# Editing a minibinder against a bacterial DUF2188 domain-containing protein

The target was a DUF2188 domain-containing protein from bacteria.

Target sequence: MMPESANPVQQPQTIIEIRPYRGGWQCFEGLGVGPYWIGESAKEDAIGYAKARAKFGRGEIRVLNQDGSLESVIDFNQNNR

Starting binder sequence: SKKLRKFFEREVKKEKFSKREKRIAEKLLKIAEKMLKKVKKLGEKVDESKEYEEAFKGFEKVMEKHNVSPKSMNKLLKLFAKLVEAVFQ

Modelled complex:
């Protein structure tokens, strides 16, 4: 199940990764340094930011575990309320 | 417009924003006001998905220009999302 982009059918446009970063949690998109949060609510804050960000586009939010493995995926589309 | 400004004032009141955050929020309101003028001018011709993407790019530029902290950024993005939604309602 590894077809490359040989099919030009629409794919998720934006991948947002919620990942451990510098003792906290980062909302990362790959094209620059994303914001990150520290403290008790850091992961929740990063996820909350990503959800607000998701209203402006389409794609998926990949939430990682502390060890870097994938915890969950949240699909989003700006027209999905 | 006056409706969008009123909505903005109401939303800012619901959350505790610092004086600095309010000044930055005003810049976000200006982006939304520009969007509203464009939407009113173009009507059915507007590409809503493109306008949302451009709006977020505008948000990022404001955050970067003012070195906004992640904590403030979260509050401001939530507010900005509501402003942009209001433009298209």
């Amino acid at each position: 199940m590894m077809p490359e982009s040989a099919n030009p059918v629409q794919q998720p446009q934006t991948i947002i990764e919620i990942r451990p970063y510098r003792g906290g949690w980062q909302c990362f998109e790959g094209l620059g340094v994303g914001p990150y949060w520290i403290g008790e609510s850091a992961k929740e804050d990063a996820i909350g930011y990503a959800k607000a960000r998701a209203k402006f586009g389409r794609g998926e939010i990949r939430v990682l575990n502390q060890d870097g493995s994938l915890e969950s995926v949240i699909d989003f589309n700006q027209n999905n309320r | 417009s006056k409706k969008l400004r009123k909505f903005f004032e109401r939303e800012v009141k619901k959350e505790k924003f610092s004086k600095r955050e309010k000044r930055i929020a005003e810049k976000l309101l200006k982006i939304a006001e520009k969007m509203l003028k464009k939407v009113k001018k173009l009507g059915e011709k507007v590409d809503e998905s493109k306008e949302y993407e451009e709006a977020f790019k505008g948000f990022e530029k404001v955050m970067e220009k003012h070195n906004v902290s992640p904590k403030s950024m979260n509050k401001l993005l939530k507010l900005f999302a509501k402003l942009v939604e209001a433009v298209f309602q």

All structures were predicted, and every binding outcome was computed from them rather than measured.

## Trial 1: F56A+P70N+F80V

F56A+P70N+F80V scored far below the starting design. Originally, binder Phe56 in helix 3 lay against target Arg53 and Phe56. In binder helix 4, Phe80 also met target Phe56, while Pro70 rested on target Tyr36 and Trp37 and formed a backbone hydrogen bond to the latter. The variant could not be placed reliably on the target. Removing two aromatic rings may have cost hydrophobic packing, but the edits were not tested separately.

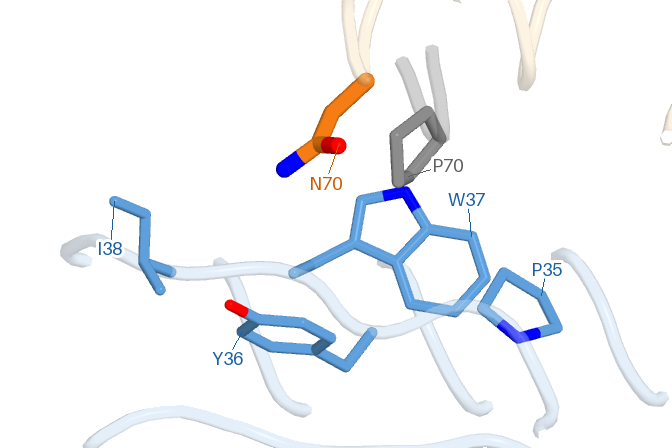
P70N, overlaid on the earlier pose near target Pro35, Tyr36 and Trp37, with the old side chain gray, the new one orange and target residues blue. These views use one predicted model apiece and draw its polar contacts as dashes; some don't hold up in repeat predictions, and the text doesn't count them.

## Trial 2: Y52H+F56K+P70A

Y52H+F56K+P70A was predicted to diminish binding greatly relative to the starting design. Binder Tyr52 had contacted target Phe56 and Gln78. No dependable pose emerged, although a lysine replacing binder Phe56 would plausibly bring an unfavorable positive charge near target Arg53.

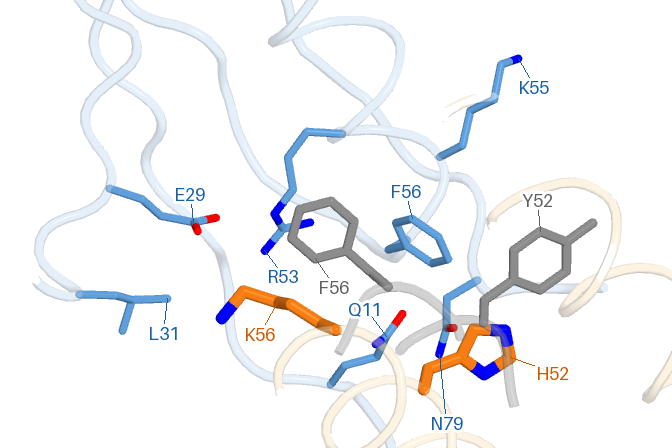
F56K and Y52H, with target Glu29, Arg53, Lys55 and Phe56.

## Trial 3: S49R+M73F+E85Q

With S49R+M73F+E85Q, predicted binding was much weaker. Binder Ser49 had donated or accepted a hydrogen bond with target Gln78, binder Met73 had lain against target Pro35 and Tyr49, and binder Glu85 had formed a salt bridge with target Lys55. Neutral glutamine cannot preserve that charge pairing, but the variant's uncertain placement left the cause unresolved.

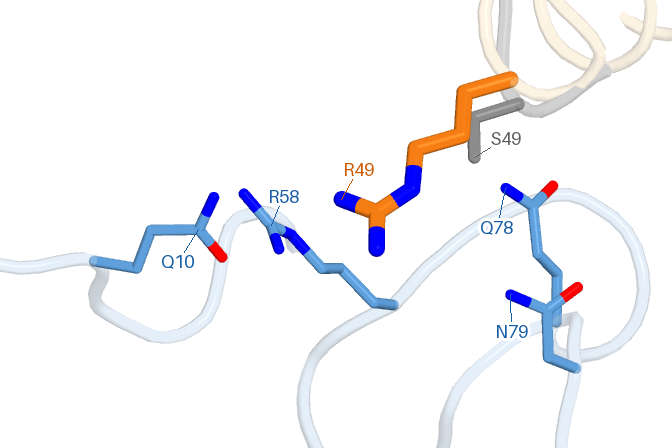
S49R, overlaid on the earlier pose near target Gln10, Arg58 and Gln78.

## Trial 4: K41R

K41R scored far below the starting design, which remained the running best. Binder Lys41, in helix 2, had no consistent target contact, and the arginine variant yielded no reliable complex. The edit conserved charge, and the contacts did not explain the result.

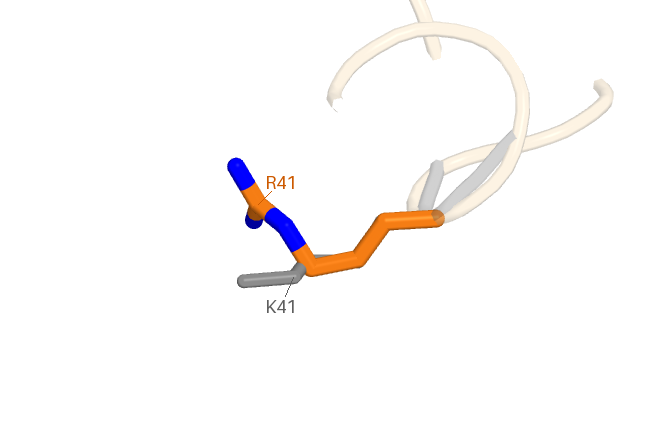
K41R, overlaid on the earlier pose, with no target residue close enough to draw.

## Trial 5: N74L

N74L improved the modelled interface and became the running best. Binder Asn74, in helix 4, had hydrogen-bonded to the backbone of target Asp45 and contacted target Tyr49. Leucine gave up that bond and settled against Asp45, Gly48 and Tyr49 on the target helix. Because glycine has no side chain, it leaves room on a helix surface for a partner's nonpolar group. Covering this patch probably outweighed the lost hydrogen bond.

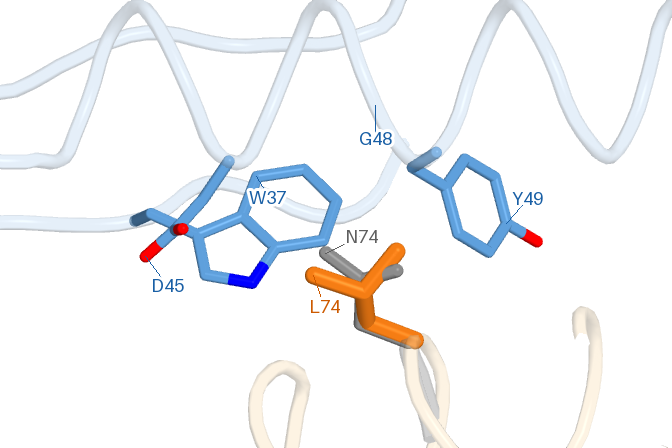
N74L, with target Trp37, Asp45, Gly48 and Tyr49.

## Trial 6: L36A+P70G+L74N

Predicted binding was weaker for L36A+P70G+L74N than for the N74L design. Binder position 36 had no persistent target contact before or after. Binder Gly70 only grazed target Trp37, losing proline's packing and backbone hydrogen bond. The restored binder Asn74 hydrogen-bonded to target Trp37 and the Asp45 backbone and lay against Trp37 and Tyr49, but no longer covered Gly48. Binder Lys71 gained a hydrogen bond to target Ser41 and a salt bridge to target Asp45. These polar gains apparently did not offset the losses.

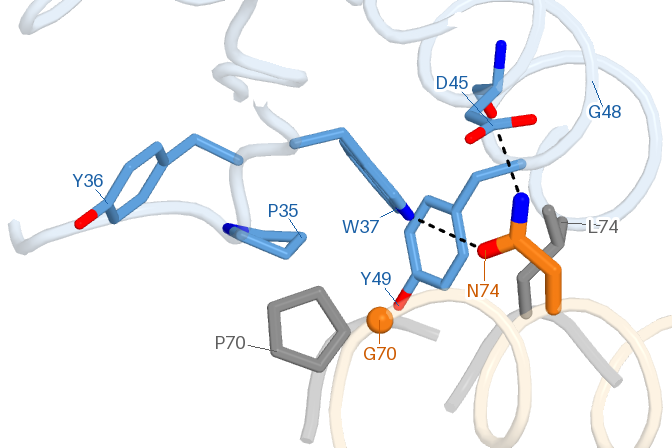
L74N and P70G, with target Tyr36, Trp37, Asp45, Gly48 and Tyr49.

## Trial 7: P70L

The modelled interface deteriorated sharply with P70L. Leucine contacted target Pro35 and Trp37, but lost proline's contact with Tyr36 and the backbone hydrogen bond to Trp37. Binder Met73 also lost its packing with target Pro35, while binder Ser49 gained a hydrogen bond to target Gln78. The larger side chain may have kept the binder backbone from seating against this target loop.

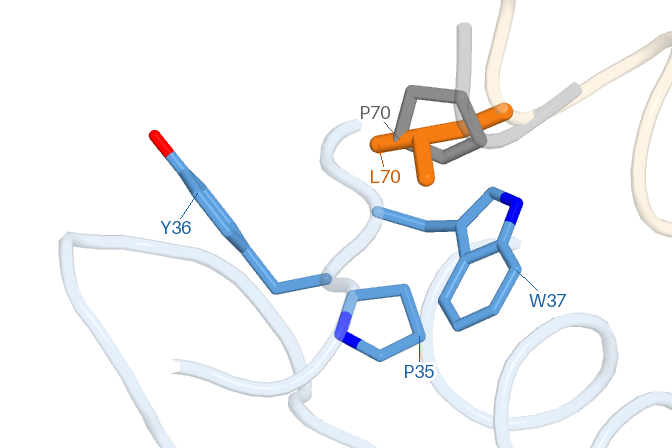
P70L, with target Pro35, Tyr36 and Trp37.

## Trial 8: Y52L+P70V+A81G

Y52L+P70V+A81G scored far below the running best. Binder Tyr52 and Ala81 had both touched target Phe56, and binder Pro70 had engaged the target's Trp37 loop. The new contacts could not be established. Glycine tends to destabilize helices, and branched valine may have fitted the loop poorly, but neither effect was isolated.

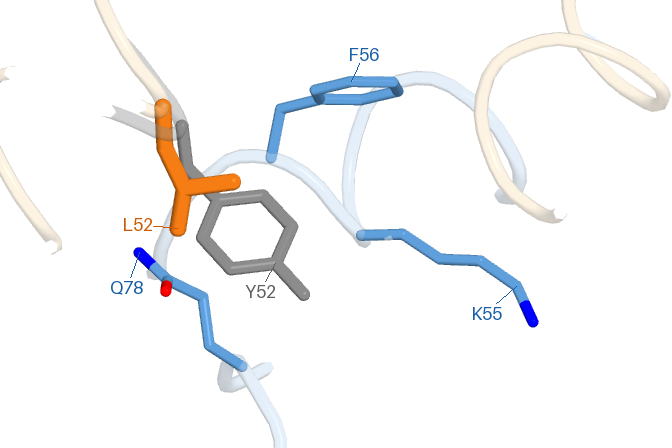
Y52L, overlaid on the earlier pose near target Lys55, Phe56 and Gln78.

## Trial 9: A55I+F56L+K71I

A55I+F56L+K71I was predicted to diminish binding substantially. Binder Ala55 and Phe56 had both leaned on target Phe56, whereas binder Lys71 had only brushed target Trp37. Without a trustworthy pose, crowding by isoleucine and loss of the binder's flat aromatic ring remained only possible explanations.

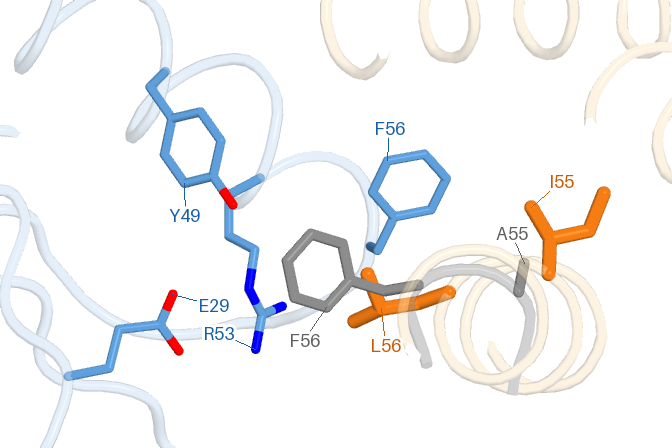
F56L and A55I, with target Tyr49, Arg53 and Phe56.

## Trial 10: E53Q+F59N+L74E

E53Q+F59N+L74E gave much weaker predicted binding. Binder Glu53 and Phe59 had made marginal contact with target Phe56 and Tyr49, respectively. The variant's position was uncertain, but glutamate at binder position 74 would replace a well-packed leucine with a negative charge near target Asp45, a plausible source of repulsion.

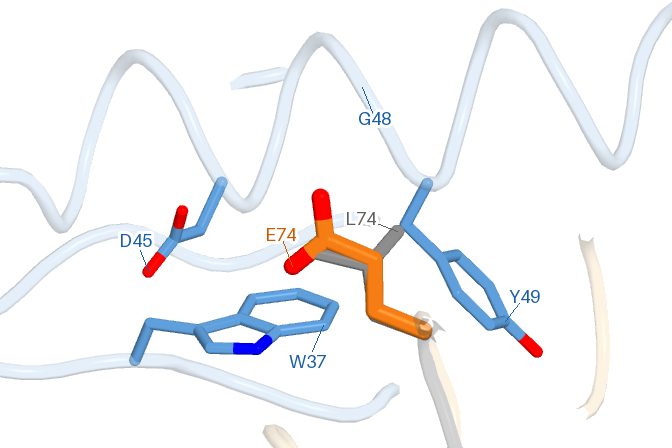
L74E, overlaid on the earlier pose near target Asp45, Gly48 and Tyr49.

## Trial 11: F56Y+P70S+F88V

F56Y+P70S+F88V scored about level with the running best and was not carried forward. Binder Tyr56 preserved the packing against target Arg53 and Phe56 and added a hydrogen bond to target Tyr49. Binder Ser70 kept both the packing and the backbone hydrogen bond with target Trp37, and also bonded to the backbone of target Tyr36. Valine at binder position 88 lost only a faint contact with target Arg81. Retaining the aromatic ring and the bond to the loop may explain why this combination was tolerated.

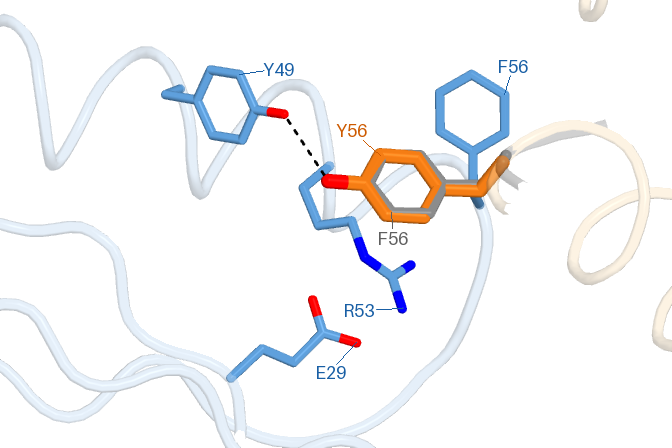
F56Y, with target Glu29, Tyr49, Arg53 and Phe56.

## Trial 12: L77Y

With L77Y, the modelled interface deteriorated severely. Binder Leu77, in helix 4, had nestled among target Tyr49, Ala52, Arg53 and Phe56. The tyrosine variant had no convincing bound arrangement, suggesting that this central site could not accommodate a longer, rigid ring with a polar tip.

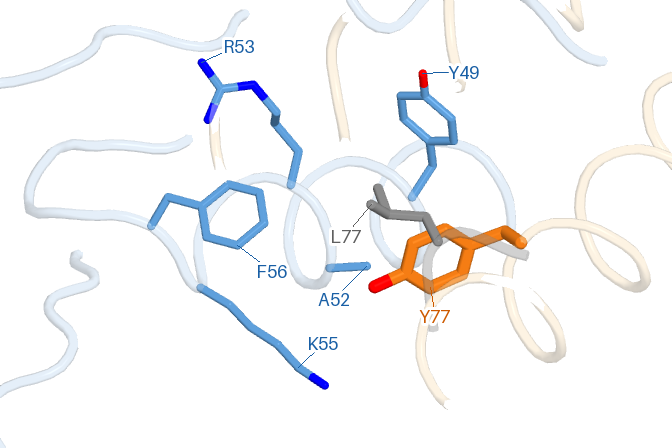
L77Y, with target Tyr49, Ala52, Arg53 and Phe56.

## Trial 13: K27E+Y52K+M73Q

K27E+Y52K+M73Q was predicted to boost binding, and these edits joined N74L in the running best. Binder position 27, in helix 2, made no lasting target contact in either form. Binder Lys52 still lay against target Phe56, presumably through its hydrocarbon stem, but lacked tyrosine's contact with target Gln78. Binder Gln73 only skimmed target Pro35 and Tyr49, where methionine had packed, while binder Pro70 gained contact with Pro35. These shifts did not clearly explain the gain, and no single edit could be credited.

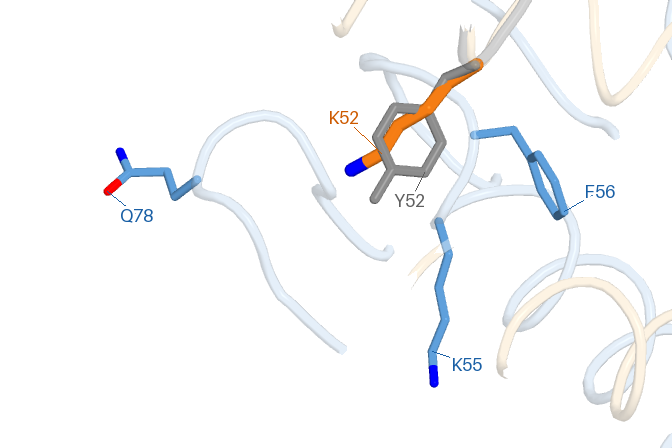
Y52K, with target Lys55, Phe56 and Gln78.

## Trial 14: E11Q+K22L+E53R

E11Q+K22L+E53R scored far below the new running best. Binder Glu11 in helix 1 and Lys22 in helix 2 had no stable target contacts, and binder Glu53 in helix 3 had scarcely reached target Phe56. The variant could not be positioned with confidence, and those sparse earlier contacts offered no explanation.

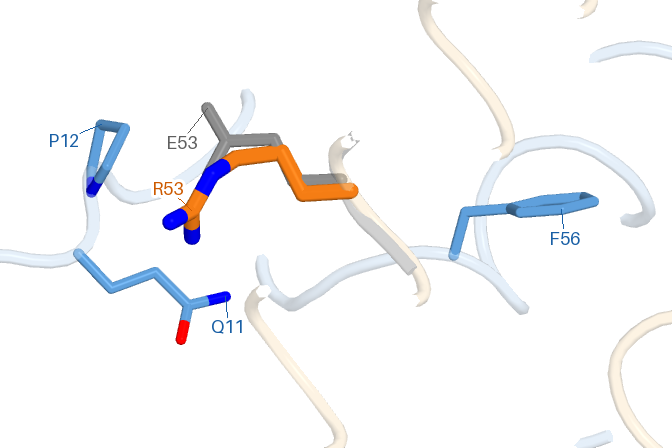
E53R, overlaid on the earlier pose near target Gln11, Pro12 and Phe56.

## Trial 15: E53R

E53R alone made predicted binding much weaker. Arginine exchanged glutamate's light contact with target Phe56 for packing against target Pro12. This edit was therefore sufficient for a large loss without its companions from the previous trial. The charge reversal may have been unfavorable near a target helix bearing Arg53 and Lys55, although the contacts showed no direct repulsion.

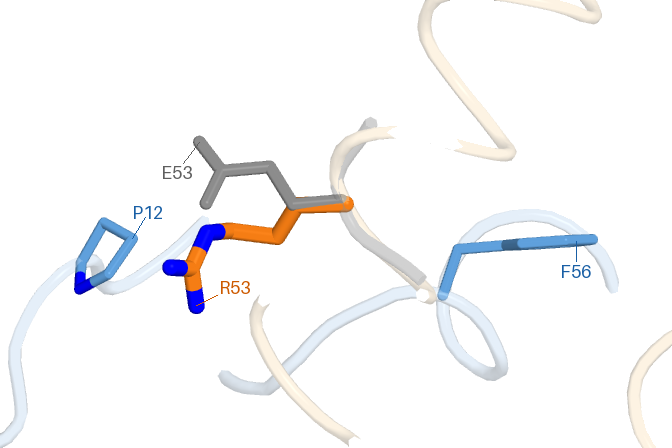
E53R, with target Pro12 and Phe56.

## Trial 16: A55D+F56D+Q89E

The modelled interface deteriorated greatly with A55D+F56D+Q89E. Binder Ala55 and Phe56 had helped cover target Phe56, while the binder's terminal Gln89 had no regular contact. No reliable pose was obtained. Charged aspartates are costly to bury against an aromatic ring, which probably contributed.

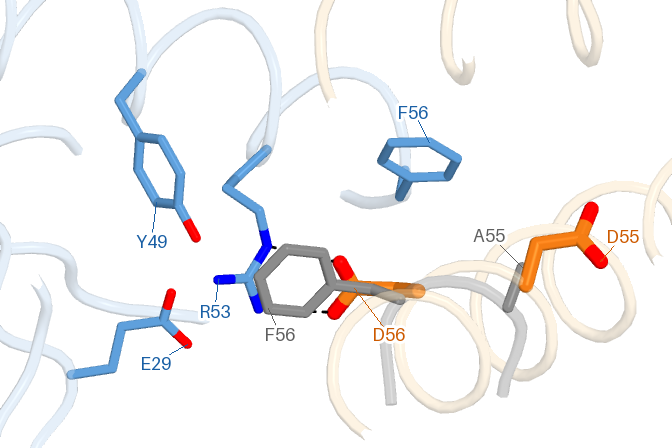
F56D and A55D, with target Glu29, Arg53 and Phe56.

## Final design: K27E+Y52K+M73Q+N74L

The best design overall came from trial 13. It scored far above the starting design, and its interface was predicted with confidence.

Final binder sequence: SKKLRKFFEREVKKEKFSKREKRIAEELLKIAEKMLKKVKKLGEKVDESKEKEEAFKGFEKVMEKHNVSPKSQLKLLKLFAKLVEAVFQ

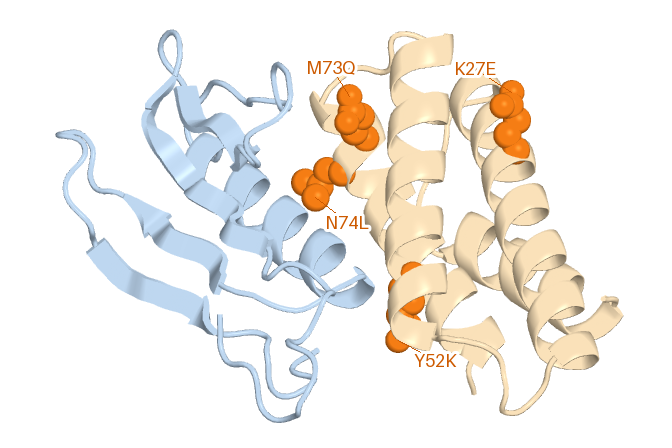
The final complex, with the target pale blue, the binder pale orange and the side chains changed by K27E+Y52K+M73Q+N74L as orange spheres.

The predictions favored largely nonpolar coverage of the target helix by binder helices 3 and 4. Binder Leu74 covered target Asp45, Gly48 and Tyr49, and was the only individually demonstrated gain. Binder Leu77 occupied the center, and binder Phe59 met target Tyr49. Binder Lys52, Ala55, Phe56, Leu77, Phe80, Ala81 and Val84 surrounded target Phe56 with hydrocarbon surface. At the edge, binder Ser49 hydrogen-bonded to target Gln11.

The higher-scoring designs kept an aromatic ring at binder position 56 and a residue at binder position 70 that preserved the backbone hydrogen bond to target Trp37, either proline or, in one combination, serine. Lysine at 52 and glutamine at 73 were favored as a set with glutamate at 27. The predictions argued directly against leucine at binder position 70, tyrosine at 77 and arginine at 53 or, for unclear reasons, 41. Combined edits also suggested avoiding charged side chains at binder positions 55, 56 and 74, and not trading close packing for extra polar contacts.